Biochemist: The target is methionyl-tRNA formyltransferase from Betaproteobacteria, possibly only part of the protein.

Its sequence is: MKVIFAGTPDFAAAALKAVAAAGFEIPLVLTQPDRPKGRGMQLTAPPVKQAALELGLRVAQPENCATTPKPCKCSKRSRRT

The starting minibinder has 78 residues: GGGGSGDETIILSPVSALGERLDAIEANGEASRETFEAAFEDFVRRLRATAPSPEAAERIIRVIRPVFEADVERRLAS

Structure prediction before any mutation:
Amino acid sequence: MKVIFAGTPDFAAAALKAVAAAGFEIPLVLTQPDRPKGRGMQLTAPPVKQAALELGLRVAQPENCATTPKPCKCSKRSRRT
Amino acid sequence: GGGGSGDETIILSPVSALGERLDAIEANGEASRETFEAAFEDFVRRLRATAPSPEAAERIIRVIRPVFEADVERRLAS
């Protein structure tokens, strides 16, 4: 069974580590974009991203599919062919 | 060969909402075993509604429950 993990806060990061330790396949981790800290000059990775990178998992941070988890039909115009 | 024939995939997104709700309950001064357990029951309900099978949901619940219990114990101890 494969697990696509989506989450951001500290609790979700702990859950990600537990899912990985249980031996599930995790082909993709989705989390929010890095957020500005302080004056917005330094971006800080969300806790789930930090955990995923430590575990060697693939991370995606979709900006254009913001808000709630729903079918992401981001209109990527493939004009670069 | 071994095990399930289908490549079931679960999208495990309800865990983020659970974490946010645990944080909110604590911030609102509503921290108790009952309020945290209600949040976990909502997570379970959402997971079962989105999981590809009951077995997939139960396997994930078995993994998340200890994480939740440890987290709640820390919140209640402080």

What does the site look like?

Structural biologist: It combines a target strand, Lys2 to Ala6, the loop after it, and a nonpolar helix face running from Phe11 to Ala22. The binder pairs its own strand with the target's and brings its first and third helices against the site. All structures and outcomes here are computed predictions, plausible but unconfirmed by measurement.

Biochemist: Each design edits the best binder so far, the parent sequence. Is S16D harmful or helpful to the complex?

Structural biologist: Neither; it is predicted to be roughly neutral. Like serine, aspartate at this first-helix position rests against target Gly7 and hydrogen-bonds to the backbone of target Thr8. The parent sequence stays.

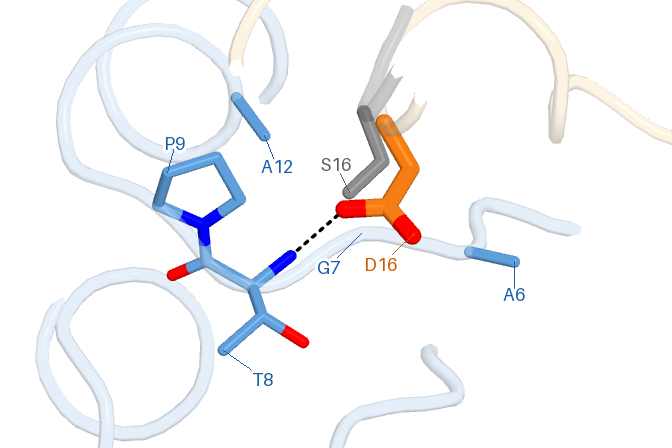
S16D beside target Gly7 and Thr8, with the old side chain gray, the new one orange and target residues blue. Each close-up shows one of several predicted models, with close polar atoms joined by dashes; the discussion ignores those that don't recur across predictions.

Biochemist: Do G19P, D23E and A56E weaken or strengthen binding?

Structural biologist: They weaken predicted binding. Binder Pro19 gains contact with target Pro9 and Phe11, but hydrogen bonds to target Ala6 and Thr8 disappear. Proline may distort the first helix, though its effect isn't isolated.

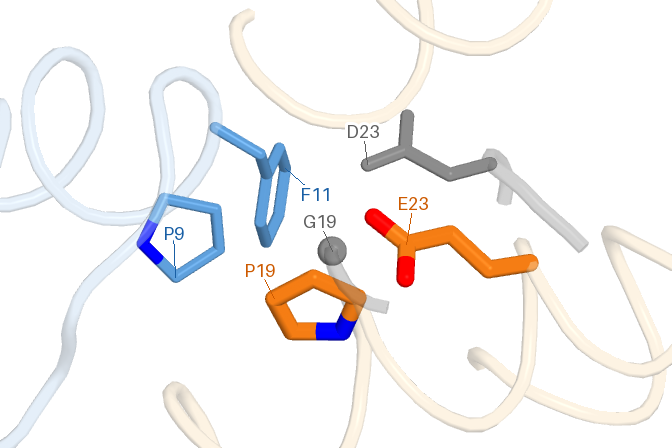
G19P and D23E with target Pro9 and Phe11.

Biochemist: Do L12I, S13M and I60F leave affinity intact?

Structural biologist: No, predicted affinity drops. In the binder's strand, Ile12 still meets target Val3 and Phe5 but loses the backbone hydrogen bond to target Ala6. In its third helix, Phe60 trades target Met1 and Phe24 for Val19. Either change could be costly.

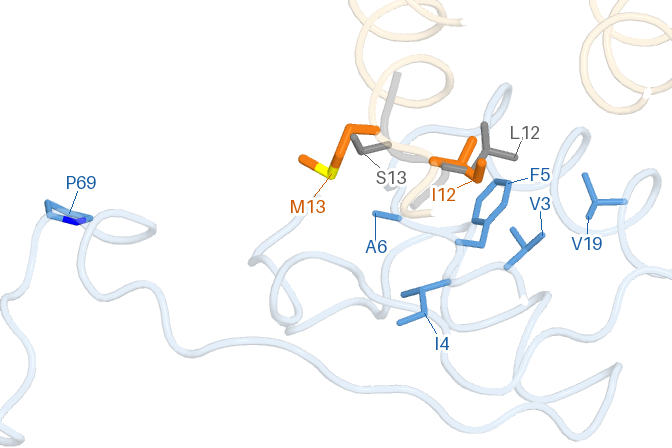
L12I and S13M with target Val3 through Ala6.

Biochemist: Would S16A, L22E and R59I count as affinity-maturing?

Structural biologist: No, they erode modelled affinity. Binder Ala16 has no hydroxyl and loses the bond to target Thr8, while Glu22 only grazes the target Phe11 ring that leucine lay against. Binder Ile59 also gives up target Met1.

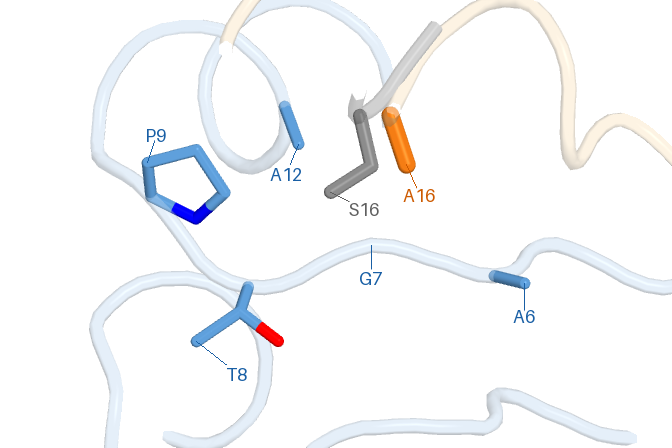
S16A with target Gly7, Thr8 and Pro9.

Biochemist: Are E8K, E20L, I64M and F68Y harmful or helpful together?

Structural biologist: Harmful, in the prediction. The edited positions all keep their partners, and binder Met64 even adds target Phe11, so the contacts don't explain the decline.

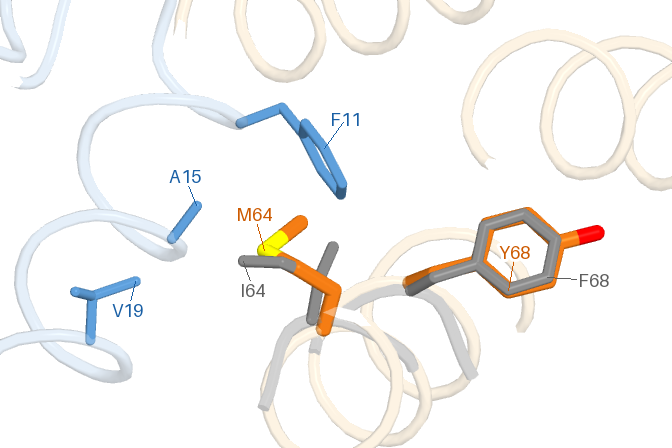
I64M and F68Y with target Phe11, Ala15 and Val19.

Biochemist: Do E8Y, I60T and V67P weaken or strengthen binding?

Structural biologist: They are expected to weaken it. Binder Tyr8 loses the backbone bond to target Lys2, and the smaller, polar Thr60 largely lets go of target Met1 and Phe24. Binder Pro67 leaves target Phe11 and Ala15, picks up Ala18, and may bend the third helix.

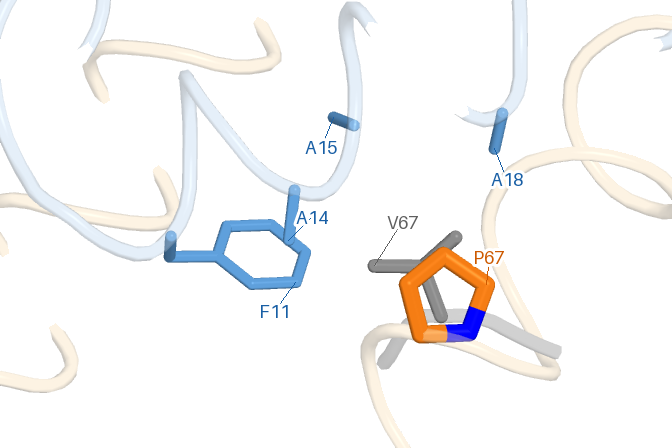
V67P with target Phe11, Ala14, Ala15 and Ala18.

Biochemist: Does L18H leave affinity intact?

Structural biologist: No, computed affinity falls. Histidine still meets target Phe11 from the first helix, but binder Leu22 loses that ring, and contacts with target Gly7 and Ala15 lapse elsewhere. A polar side chain probably unsettles this nonpolar cluster.

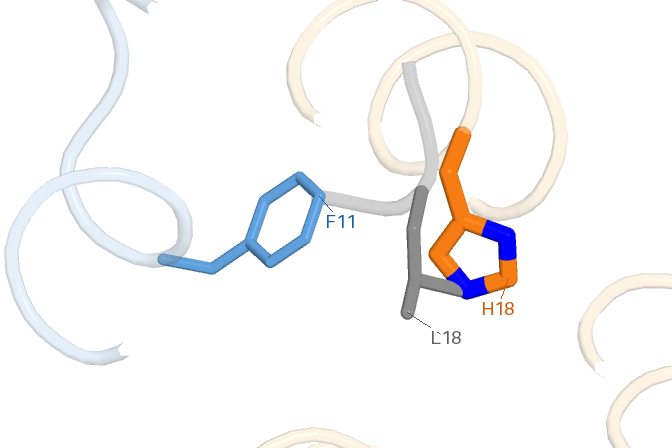
L18H with target Phe11.

Biochemist: Would T9I, I10L and S13R be an affinity-maturing combination?

Structural biologist: Yes, predicted affinity improves, and this design becomes the parent sequence. Binder Leu10 keeps the strand's backbone bonds to target Lys2 and Ile4 while shifting its side chain from target Val3 to Met1, which binder Ile60 releases. Binder Ile9 keeps target Ile4 but loses Lys2, and Arg13 only brushes target Ala6. No single contact clearly accounts for the gain.

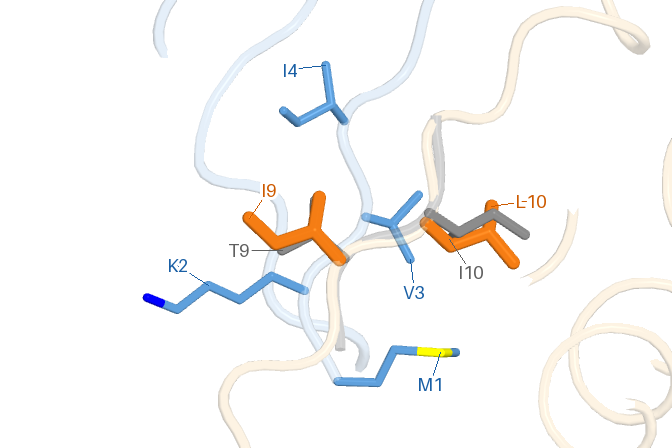
I10L and T9I with target Met1 through Ile4.

Biochemist: Is I11L harmful or helpful?

Structural biologist: Neither; the modelled effect is about neutral. Leucine sits more firmly against target Ile4 across the paired strands, but that apparently adds little, and the edit isn't kept.

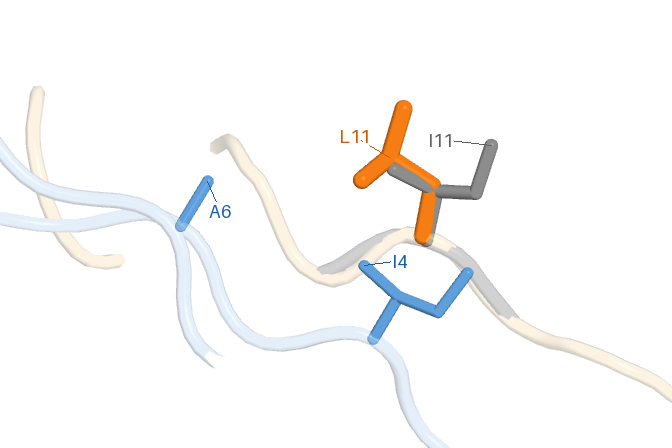
I11L with target Ile4 and Ala6.

Biochemist: On the current parent sequence, does S16D weaken or strengthen binding?

Structural biologist: It strengthens predicted binding and is carried forward. Aspartate preserves serine's contacts with target Gly7 and Thr8, and binder Ile60 regains target Met1. The local contacts don't show why a previously neutral edit now helps, but its value seems to depend on the surrounding sequence.

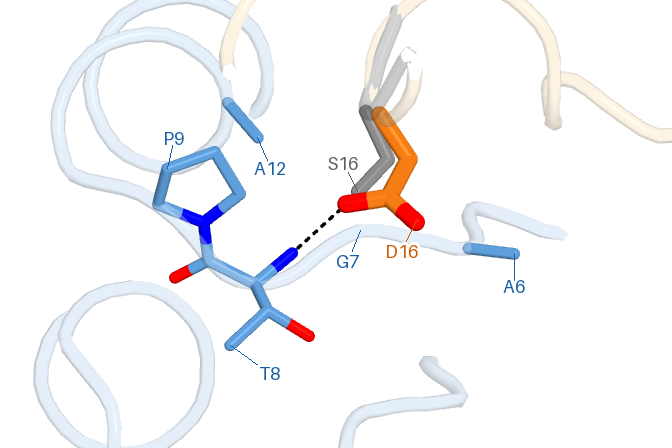
S16D with target Ala6 through Pro9.

Biochemist: Does I11Y leave affinity intact?

Structural biologist: Yes, predicted affinity is about the same. Like leucine, tyrosine makes fuller contact with target Ile4 without a clear benefit, so the parent sequence stands.

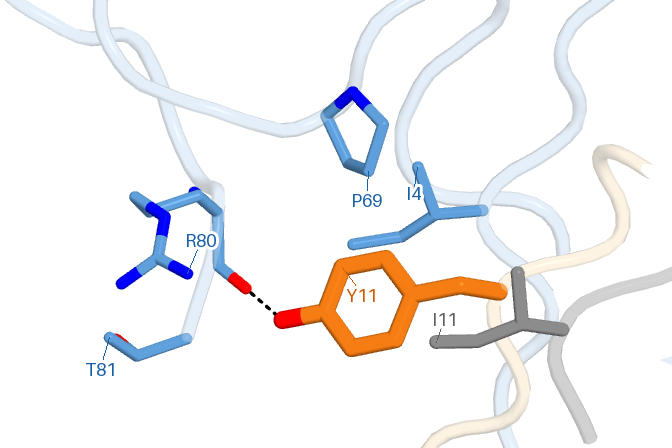
I11Y with target Ile4, Pro69, Arg80 and Thr81.

Biochemist: Would L12W, E20L, L22I and I60F mature affinity?

Structural biologist: No, they erode computed affinity severely. Binder Trp12 loses target Phe5 and the backbone bond to Ala6, while binder Phe60 exchanges target Met1 for Val19. Tryptophan may be too bulky for the paired strands, though the other edits could contribute.

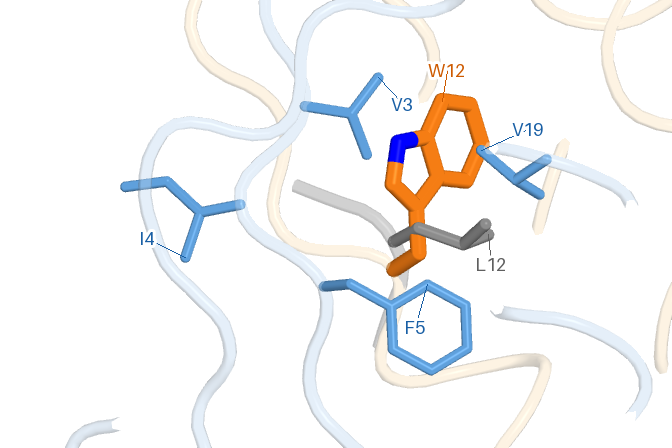
L12W with target Val3, Ile4, Phe5 and Val19.

Biochemist: Are L12I, A56S and V63K harmful or helpful?

Structural biologist: Very harmful to the modelled complex. Binder Ile12 and Ser56 keep the existing contacts, but Lys63 in the third helix loses target Ala18 and Val19, retaining only Ala22. A charge against that nonpolar face is the likeliest cause.

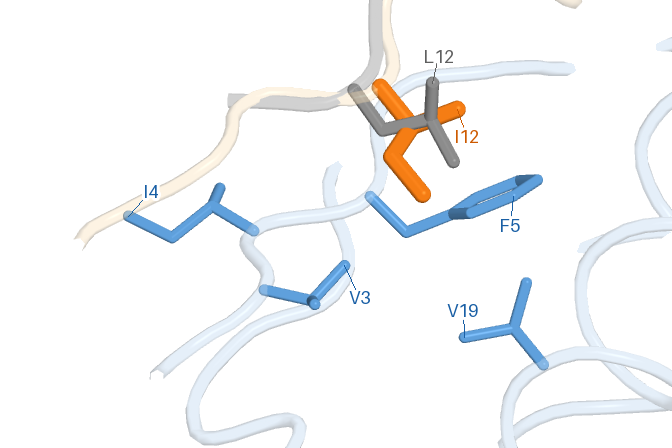
L12I with target Val3, Ile4, Phe5 and Val19.

Biochemist: Do V15Y, D23G and F68H weaken or strengthen binding?

Structural biologist: They greatly weaken predicted binding. Binder Tyr15 reaches more of the target helix and adds a backbone bond to target Ala6, yet binder His68 and Val67 lose target Phe11, and binder Leu12 and Ile64 lose contacts too. Crowding by tyrosine and the loss of a nonpolar ring may both matter.

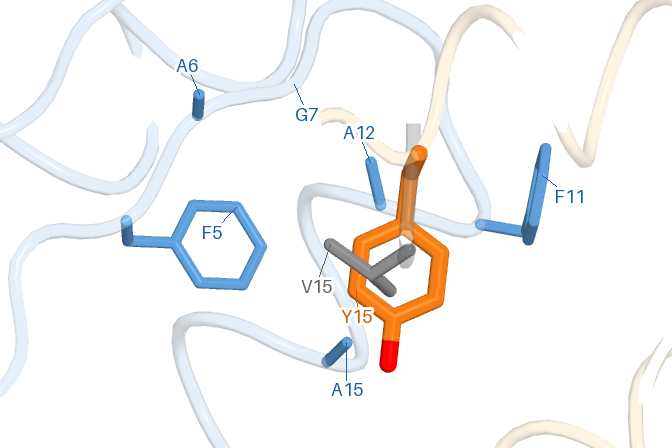
V15Y with target Phe5, Ala6, Phe11, Ala12 and Ala15.

Biochemist: Do G6E, D7N, I11Y and E20R leave affinity intact?

Structural biologist: Predicted affinity actually increases, making this the parent sequence. Binder Tyr11 lies against target Ile4, as it does when neutral on its own. The binder's loop residues Glu6 and Asn7 make no lasting contact, and Arg20 only skims target Thr8, Pro9 and Gln32. Binder Val15 moves from target Phe11 to Ala15, but the source of the gain is unclear.

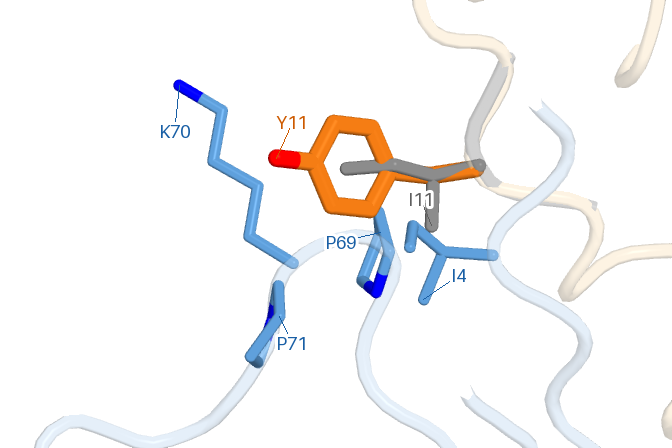
I11Y with target Ile4, Pro69, Lys70 and Pro71.

Biochemist: Would I9T, Y11M, L22M and I60M be considered affinity-maturing?

Structural biologist: No, they erode predicted affinity. Binder Thr9 engages target Lys2 and Ile4 more fully, and binder Met60 swaps target Met1 for Val3 and Val19. The other methionines keep their partners. So little is lost that the contacts offer no clear explanation.

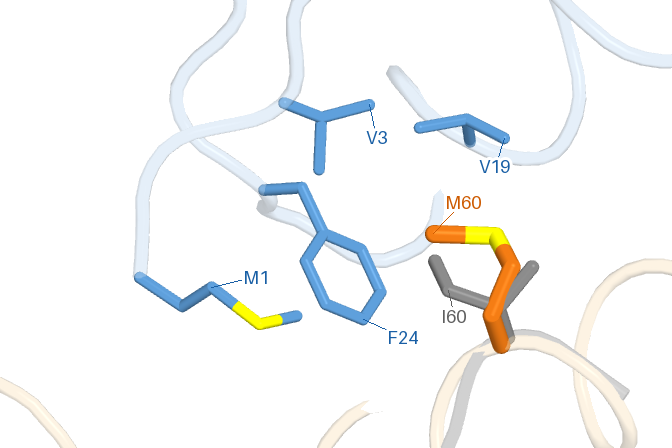
I60M with target Met1, Val3, Val19 and Phe24.

Biochemist: Is V15W harmful or helpful?

Structural biologist: It is predicted to be very harmful. Tryptophan leaves target Phe5 and hydrogen-bonds to the backbone of target Phe11. Meanwhile binder Leu12, Ile64 and Val67 lose target Val3, Ala15 and Phe11, respectively. The same losses accompany V15Y, suggesting that a large ring here pries its neighbours off the target.

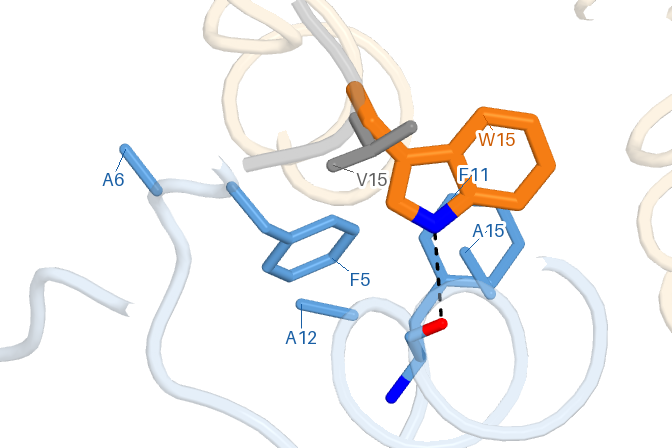
V15W with target Phe5, Phe11, Ala12 and Ala15.

Biochemist: Does L18K weaken or strengthen binding?

Structural biologist: It sharply weakens modelled binding. Lysine gives up leucine's contact with target Phe11, binder Val15 loses target Phe5 and Ala15, and binder Asp16 loses target Gly7. Together with L18H, this suggests the position needs a nonpolar side chain.

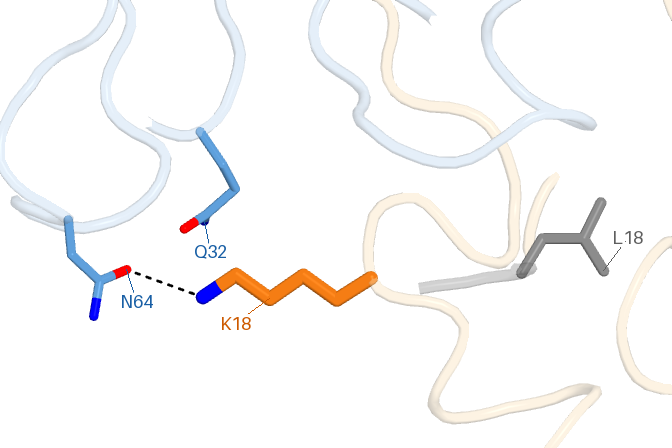
L18K with target Gln32 and Asn64, the old binder overlaid on the new pose.

Biochemist: Which design is best overall?

Structural biologist: The one combining T9I, I10L and S13R, then S16D, then G6E, D7N, I11Y and E20R. It is predicted to bind far better than the start, with a confidently modelled interface.

Its sequence is: GGGGSENEILYLRPVDALGRRLDAIEANGEASRETFEAAFEDFVRRLRATAPSPEAAERIIRVIRPVFEADVERRLAS

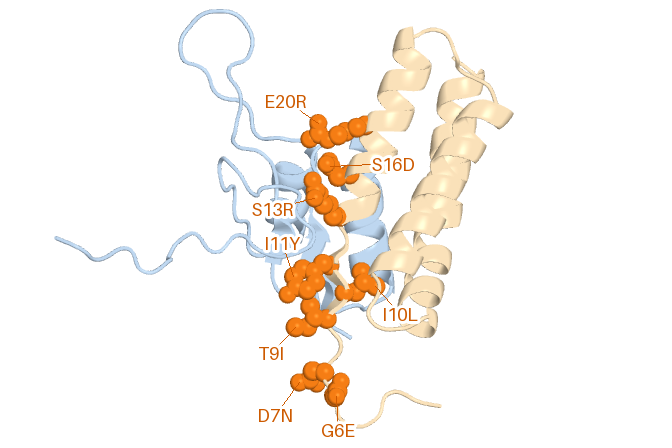
The whole final complex, with the target pale blue, the binder pale orange and side chains that differ from the start as orange spheres.

Biochemist: So what does this target want from a binder?

Structural biologist: The predictions favor backbone pairing from binder Glu8, Leu10 and Leu12 to target Lys2, Ile4 and Ala6, with Leu12 also covering target Val3 and Phe5. Binder position 11 accepts isoleucine, leucine or tyrosine. At binder position 16, they favor a small side chain that can hydrogen-bond to the target loop, with aspartate ahead in the improved sequence.

They also favor nonpolar cover for the target helix: binder Leu18, Leu22, Val67 and Phe68 around target Phe11, a compact Val15 nearby, and Val63 and Ile64 farther along. Binder Ile60 spans target Met1 and Phe24.

The clearest things to avoid are tryptophan at binder position 15 and polar or charged residues at 18. Combined edits also caution against bulk at 12, charges at 22 or 63, replacing Ile60, and prolines within the helices. Extra contacts are a poor guide on their own, especially when they displace the ones their neighbours already make.